The target is a KaiB domain-containing protein from Nitrobacteraceae, a relative of the cyanobacterial circadian clock protein KaiB.

Target sequence: MQGEASVAELVLRLYIAGNSAGSRRAEQNLHDLRALLDNQAWRIEIIDVMRRPELAEQAGIIATPTLSCEHSGRPRRIVGDLSDKKRVLEFLGIETGDDP

The starting design is an 81-residue minibinder: MIEIPIEDGKLKLFVDGEEINLSSKQDSVKRLRILEVTDRFLTFELEDKNGEVHEFVVLLRKGMTVKFESPDGSVTITREN

The site consists largely of target loops, flanked by helices and a strand. It offers hydrophobic surface at Val49, Met50, Ile62 and Val79, and charges at Arg25, Asp81 and Arg87. The binder's fifth strand lies across it, forming backbone hydrogen bonds with target Ile62 and Thr64.

All structures are computed, and each outcome is inferred from how a predicted interface scores, not from measurement. Every mutant is built from and compared with the best binder so far, called the template.

## Mutant 1: K12R, L32I, H54E

Binder His54 hydrogen-bonds to target Asp81, whereas Lys12 and Leu32 make no persistent contact with the target. The mutant scores about level with the template, which is retained. Glu54 packs against Asp81 and bonds to its backbone, but the proximity of two negative charges may offset any benefit.

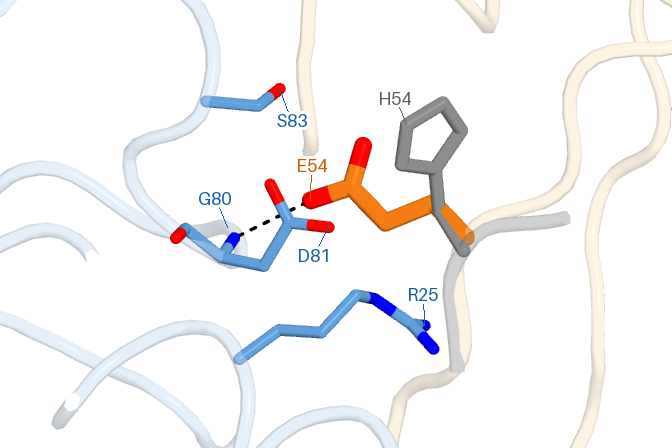
H54E near target Arg25, Gly80, Asp81 and Ser83, with the old side chain in gray, the new in orange and target residues in blue. These views use one predicted model apiece and draw its polar contacts as dashes; the text counts only contacts that most of the models share.

## Mutant 2: H54E, F56Y

The same substitution of His54 is paired with one at binder Phe56, which rests on target Val79. Predicted affinity is essentially unchanged, and neither is kept. Glu54 behaves as before, while Tyr56 covers target Val79 and Gly80, suggesting that either aromatic ring fits here.

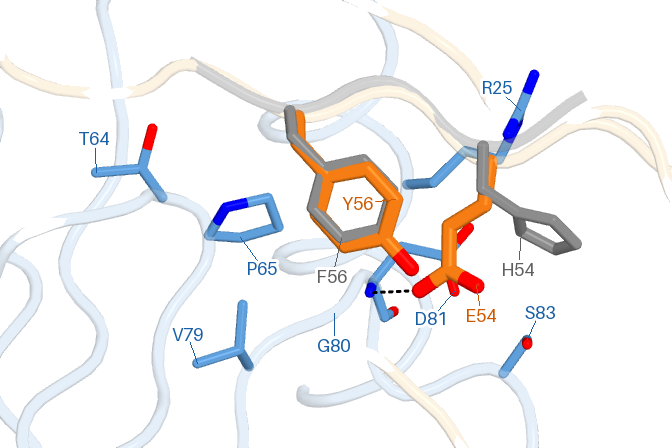
H54E and F56Y, with target residues including Val79, Gly80 and Asp81.

## Mutant 3: F41Y, H54L, E55Q

In the template, Phe41 lies against target Met50, His54 bonds to target Asp81, and Glu55 bonds to the target backbone at Ala21 and Gly22. This combination is inferior by the score. Tyr41 still meets Met50, but Leu54 cannot form the histidine's hydrogen bond, and Gln55 bonds only to Ala21. The lost polar contacts are a plausible cause, although the three effects cannot be separated.

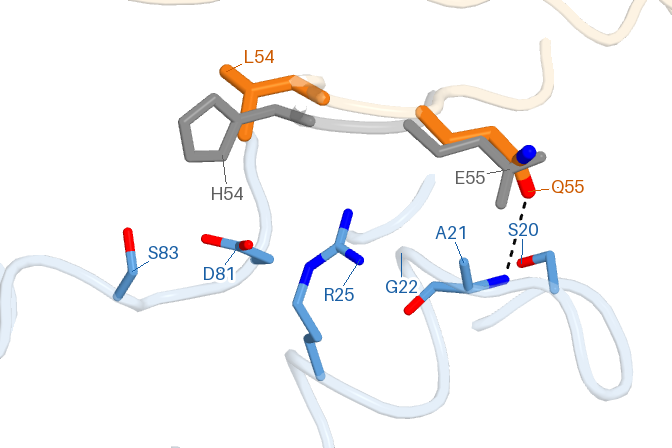
E55Q and H54L beside target Ala21, Gly22, Arg25 and Asp81.

## Mutant 4: H54Y, L59Y

Tyrosines replace binder His54, the partner of target Asp81, and Leu59, which nestles against target Val49 and Ile62 and pairs with the latter's backbone. Predicted affinity decreases. Tyr54 only grazes target Ser83, and Tyr59 trades the leucine's contacts, backbone bond included, for target Pro53. The ring is probably too bulky for the leucine's place, though losing the Asp81 bond may also matter.

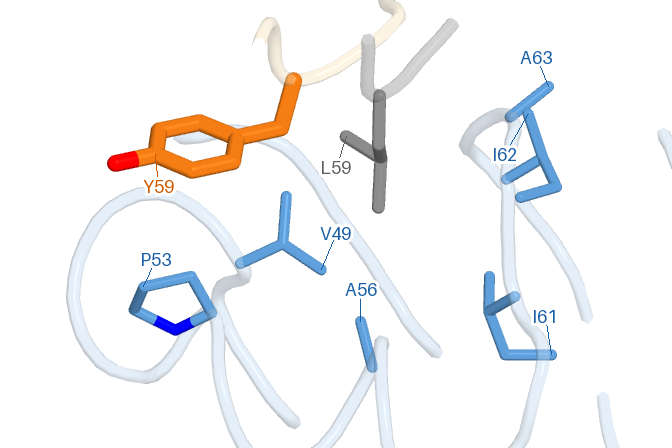
L59Y among target Val49, Pro53, Ile61 and Ile62.

## Mutant 5: V15E, L22W

Binder Val15, on the second strand, contacts target Ile62, while the binder's loop residue Leu22 brushes target Val79. The pair is predicted to diminish binding. Trp22 forms a backbone hydrogen bond to target Arg87, and its loop neighbours gain contacts with target Val79 and Gly80. Glu15, however, puts a carboxylate against hydrophobic Ile62, which seems the likelier liability.

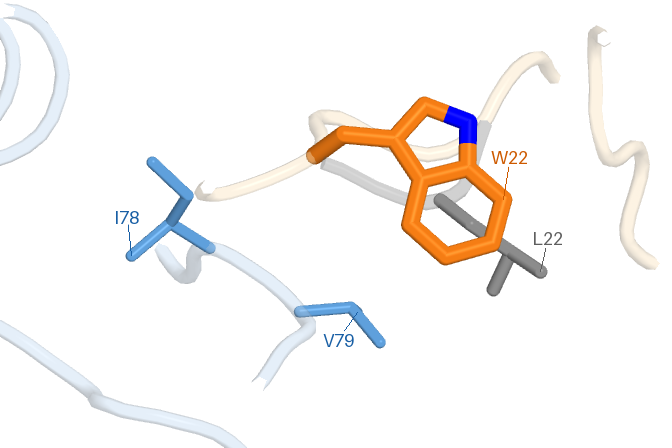
L22W next to target Ile78 and Val79.

## Mutant 6: L22F, S23F

Binder Leu22 and Ser23 both lightly touch target Val79, and the serine also skims target Ile78 and Arg87. The score hardly moves, so the template stands. Neither phenylalanine makes more than glancing contact, so the added hydrophobic surface apparently goes unused.

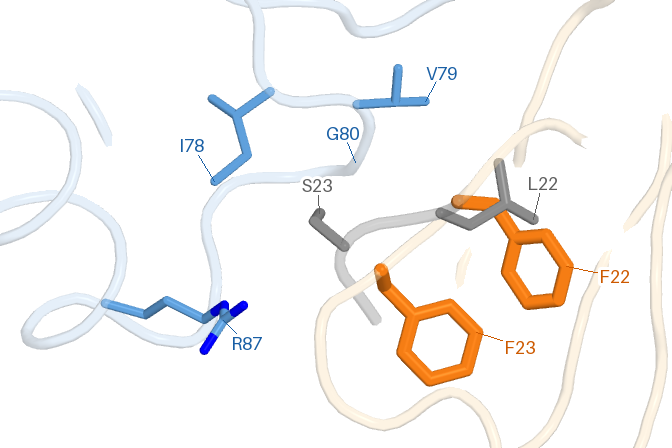
S23F and L22F with target Ile78, Val79, Gly80 and Arg87.

## Mutant 7: L22W, E55H

Tryptophan again replaces Leu22 at the edge of target Val79, now with a substitution of Glu55, which bonds to target Ala21 and Gly22. The mutant is comparable by the score and is not adopted. The loop gains the contacts seen in mutant 5, and His55 leans on Ala21 without the hydrogen bonds. Gain and loss may cancel, or both may be small; either reading points to V15E as the earlier problem.

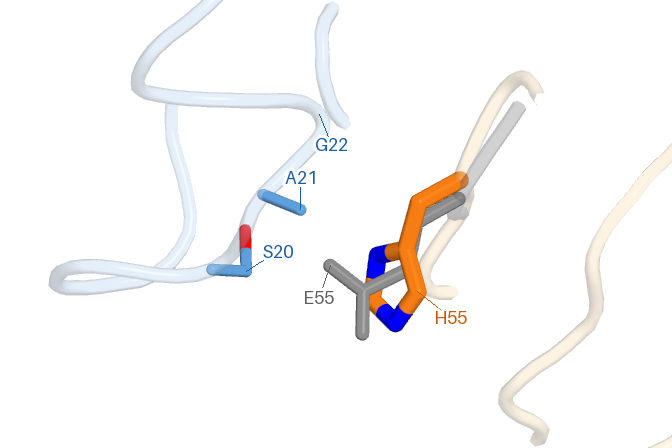
E55H beside target Ser20, Ala21 and Gly22.

## Mutant 8: H54E, E55D, P71E

Acidic residues replace binder His54, bonded to target Asp81, Glu55, bonded to target Ala21 and Gly22, and Pro71, outside the interface. Predicted affinity holds steady, leaving the template in place. Asp55 loses the Ala21 bond but forms a salt bridge with target Arg25, and Glu54 again bonds to Asp81 despite their like charges. The exchange appears roughly even.

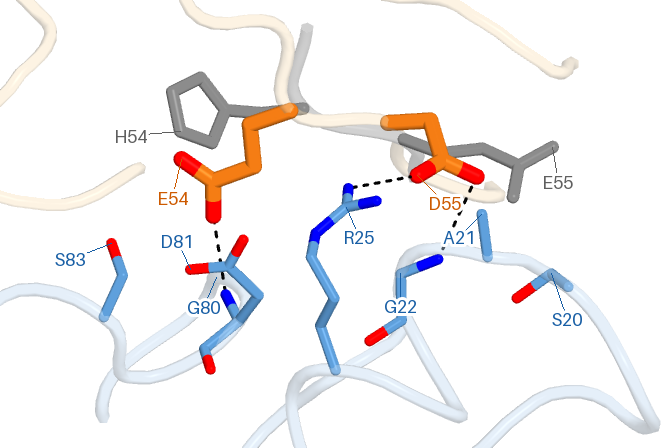
E55D and H54E near target Gly22, Arg25 and Asp81.

## Mutant 9: L22I, V58I

Both binder residues are marginal contacts, Leu22 with target Val79 and Val58 with target Ile62 and Ala63. No appreciable change in binding is predicted, and neither substitution is carried forward. Ile22 gains a backbone bond to target Arg87, while Ile58 stays peripheral. These conservative changes probably bury little extra surface.

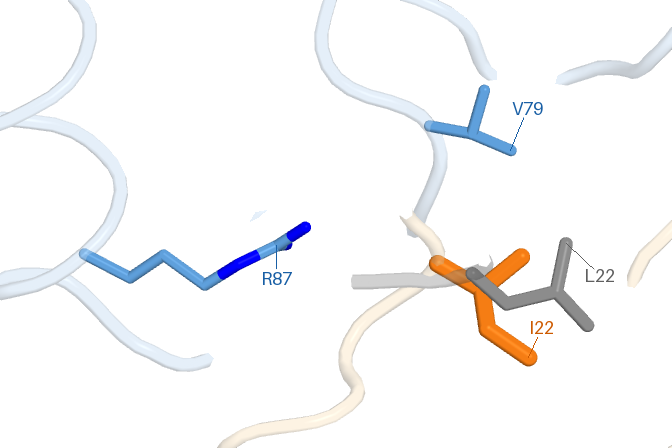
L22I with target Val79 and Arg87.

## Mutant 10: K49E, T76I

Neither Lys49, in a binder loop, nor Thr76, on the seventh strand, consistently touches the target. The mutant scores above the template and replaces it. The new side chains also lie off the interface, although binder His54 now packs against target Asp81, and binder Phe56 against target Gly80. No direct contact explains the gain; an effect on overall charge or on the fold is possible.

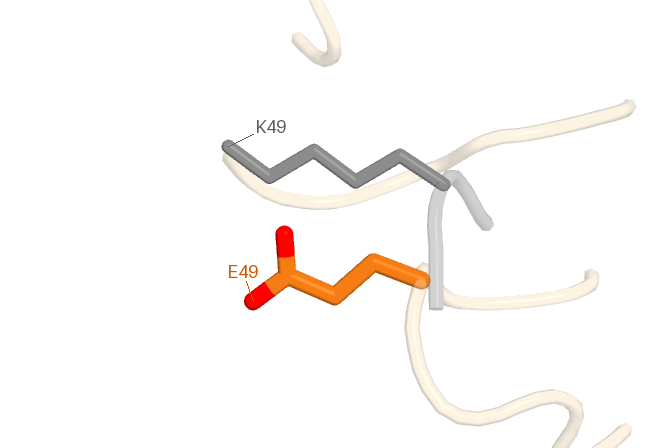
K49E, with no target residue near enough to be drawn.

## Mutant 11: N21F, L59I

In the new template, Asn21 lies against target Ile78, pairs with the backbone of target Val79 and hydrogen-bonds to target Arg87. Binder Leu59 sits among target Val49, Ile61 and Ile62. With both replaced, predicted affinity decreases. Ile59 preserves the leucine's contacts, whereas Phe21 keeps only a faint touch on Val79, so the loss of the asparagine's interactions is the likelier cause.

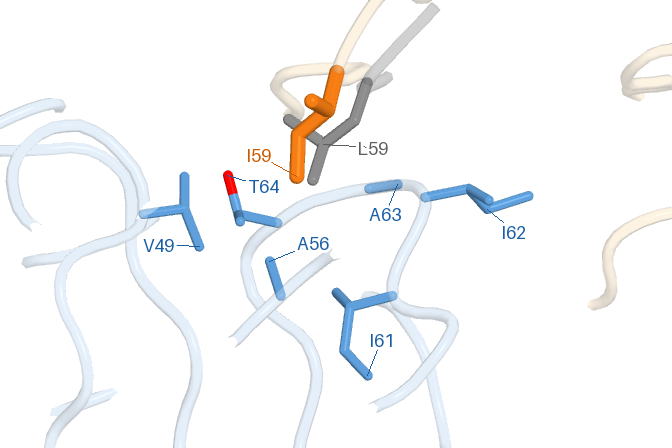
L59I among target Val49, Ile61 and Ile62.

## Mutant 12: I20V, F56Y

Binder Ile20 spans target Ile62 and Val79, and binder Phe56 covers target Val79 and Gly80. The result scores below the template. Tyr56 holds both contacts, but the shorter Val20 loses Val79 and scarcely reaches Ile62. Since F56Y is tolerated in mutant 2, the missing methyl group at position 20 is probably responsible.

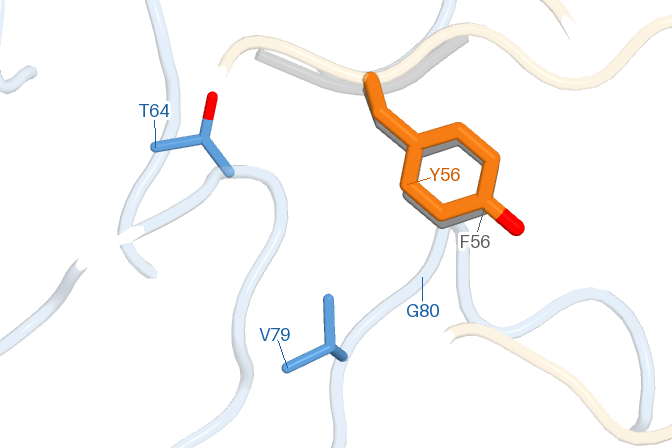
F56Y beside target Thr64, Val79 and Gly80.

## Mutant 13: P5K, Q26N, E80N

Pro5, on the binder's first strand, and its loop residues Gln26 and Glu80 all lack stable target contacts. Together the substitutions are predicted to boost binding, and all three enter the template. Asn26 hydrogen-bonds to target Arg87, and binder Lys25 gains a backbone bond to target Ser83. The shorter amide may be better placed to meet the arginine, though indirect contributions from the other two substitutions cannot be excluded.

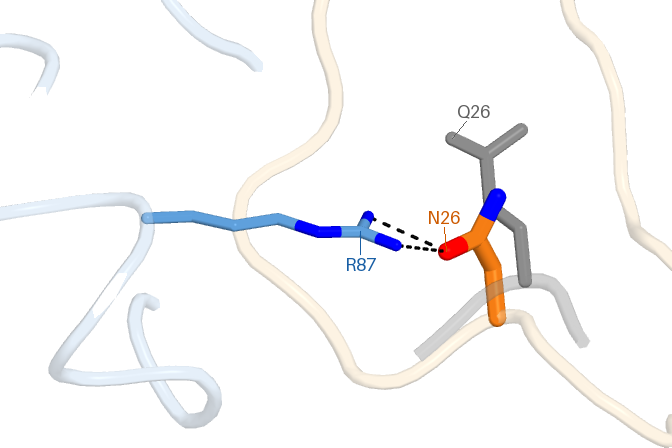
Q26N with target Arg87.

## Mutant 14: L22S, F56R

Binder Leu22 and Phe56 now both press on target Val79, with the phenylalanine also covering target Gly80. The mutant is far inferior by the score. Ser22 retains only the backbone bond to target Arg87, and Arg56 makes little contact. Binder His54 also loses target Asp81, and binder Glu55 its bond to target Gly22. Stripping the hydrophobic cover from Val79 seems to unsettle the surrounding polar contacts too.

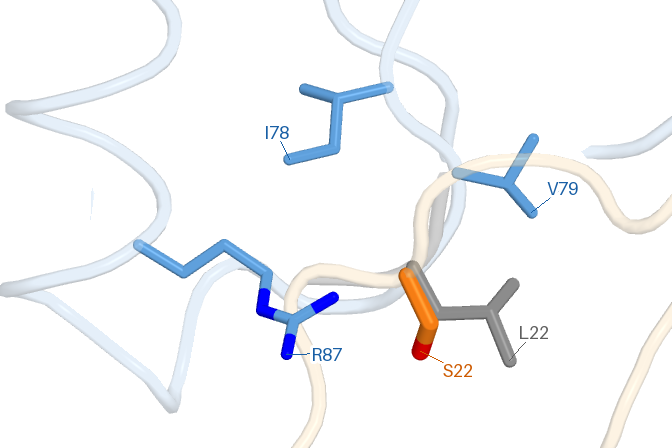
L22S near target Ile78, Val79 and Arg87.

## Mutant 15: F41N, E55L

Binder Phe41 contacts target Met50, and binder Glu55 bonds to the target backbone at Ala21 and Gly22. The mutant scores on a par with the template, which is kept. Both new side chains merely skim the target, implying that the original contacts contribute little. In hindsight, this makes H54L the main suspect in mutant 3.

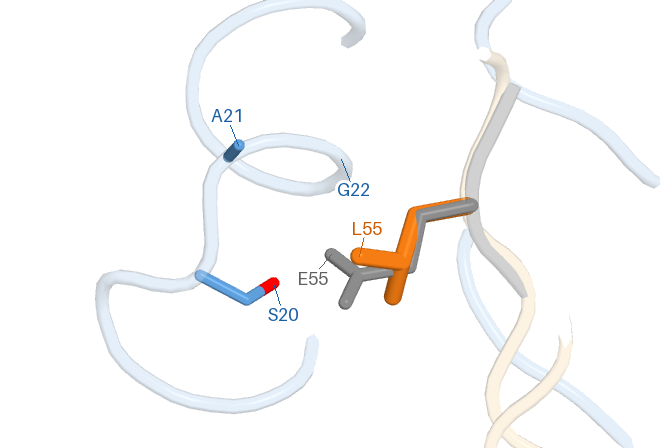
E55L beside target Ser20, Ala21 and Gly22.

## Mutant 16: S28N, S74T

Binder Ser28, in a loop, and Ser74, on the seventh strand, have no lasting contact with the target. Predicted affinity increases, and the mutant becomes the template. Neither new residue engages the target, and the bond from binder Lys25 to target Ser83 disappears, so the contacts leave this gain unexplained.

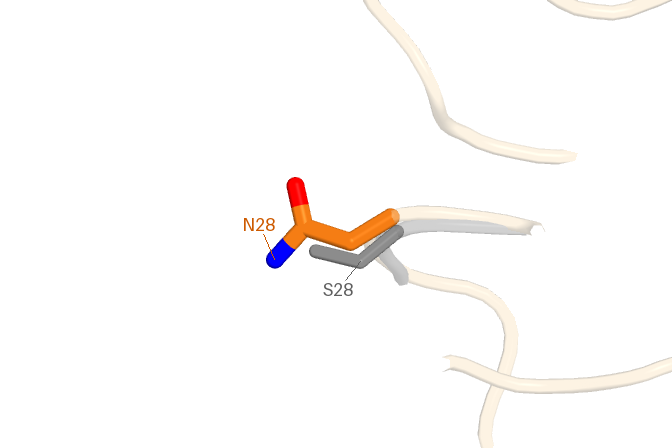
S28N, with no target residue within drawing range.

## The final design and the target's preferences

Mutant 16 is the best design overall. It carries P5K, Q26N, S28N, K49E, S74T, T76I and E80N, scores far above the starting design, and has a confidently predicted interface.

Final sequence: MIEIKIEDGKLKLFVDGEEINLSSKNDNVKRLRILEVTDRFLTFELEDENGEVHEFVVLLRKGMTVKFESPDGTVIITRNN

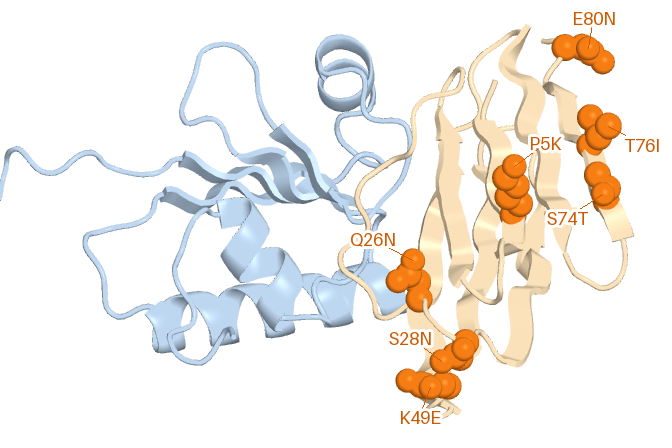
The final complex, with the target in pale blue, the binder in pale orange and side chains that differ from the start as orange spheres.

The predictions favor a binder that pairs with the target backbone in two places: through Val57 and Leu59 with target Thr64 and Ile62, and through Asn21 and Ser23 around target Val79. They also favor well-fitted hydrophobic side chains over target Ile62 and Val79, namely valine at binder position 15, isoleucine at 20, a nonpolar residue at 22, an aromatic ring at 56 and a leucine-sized aliphatic group at 59.

At the polar rim, the preferred binder has a hydrogen-bonding residue at position 54 for target Asp81, and meets target Arg87 with Asn26 and a salt bridge from Asp27. Binder positions 41 and 55 appear permissive. Positions off the interface also deserve attention, since only Q26N among the retained substitutions contacts the target directly.

The changes to avoid, each inferred from mutants with several substitutions, are a negative charge at 15, a shorter side chain at 20, a bulky ring at 21 or 59, loss of hydrogen bonding at 54 and, above all, polar or charged residues at 22 and 56 together.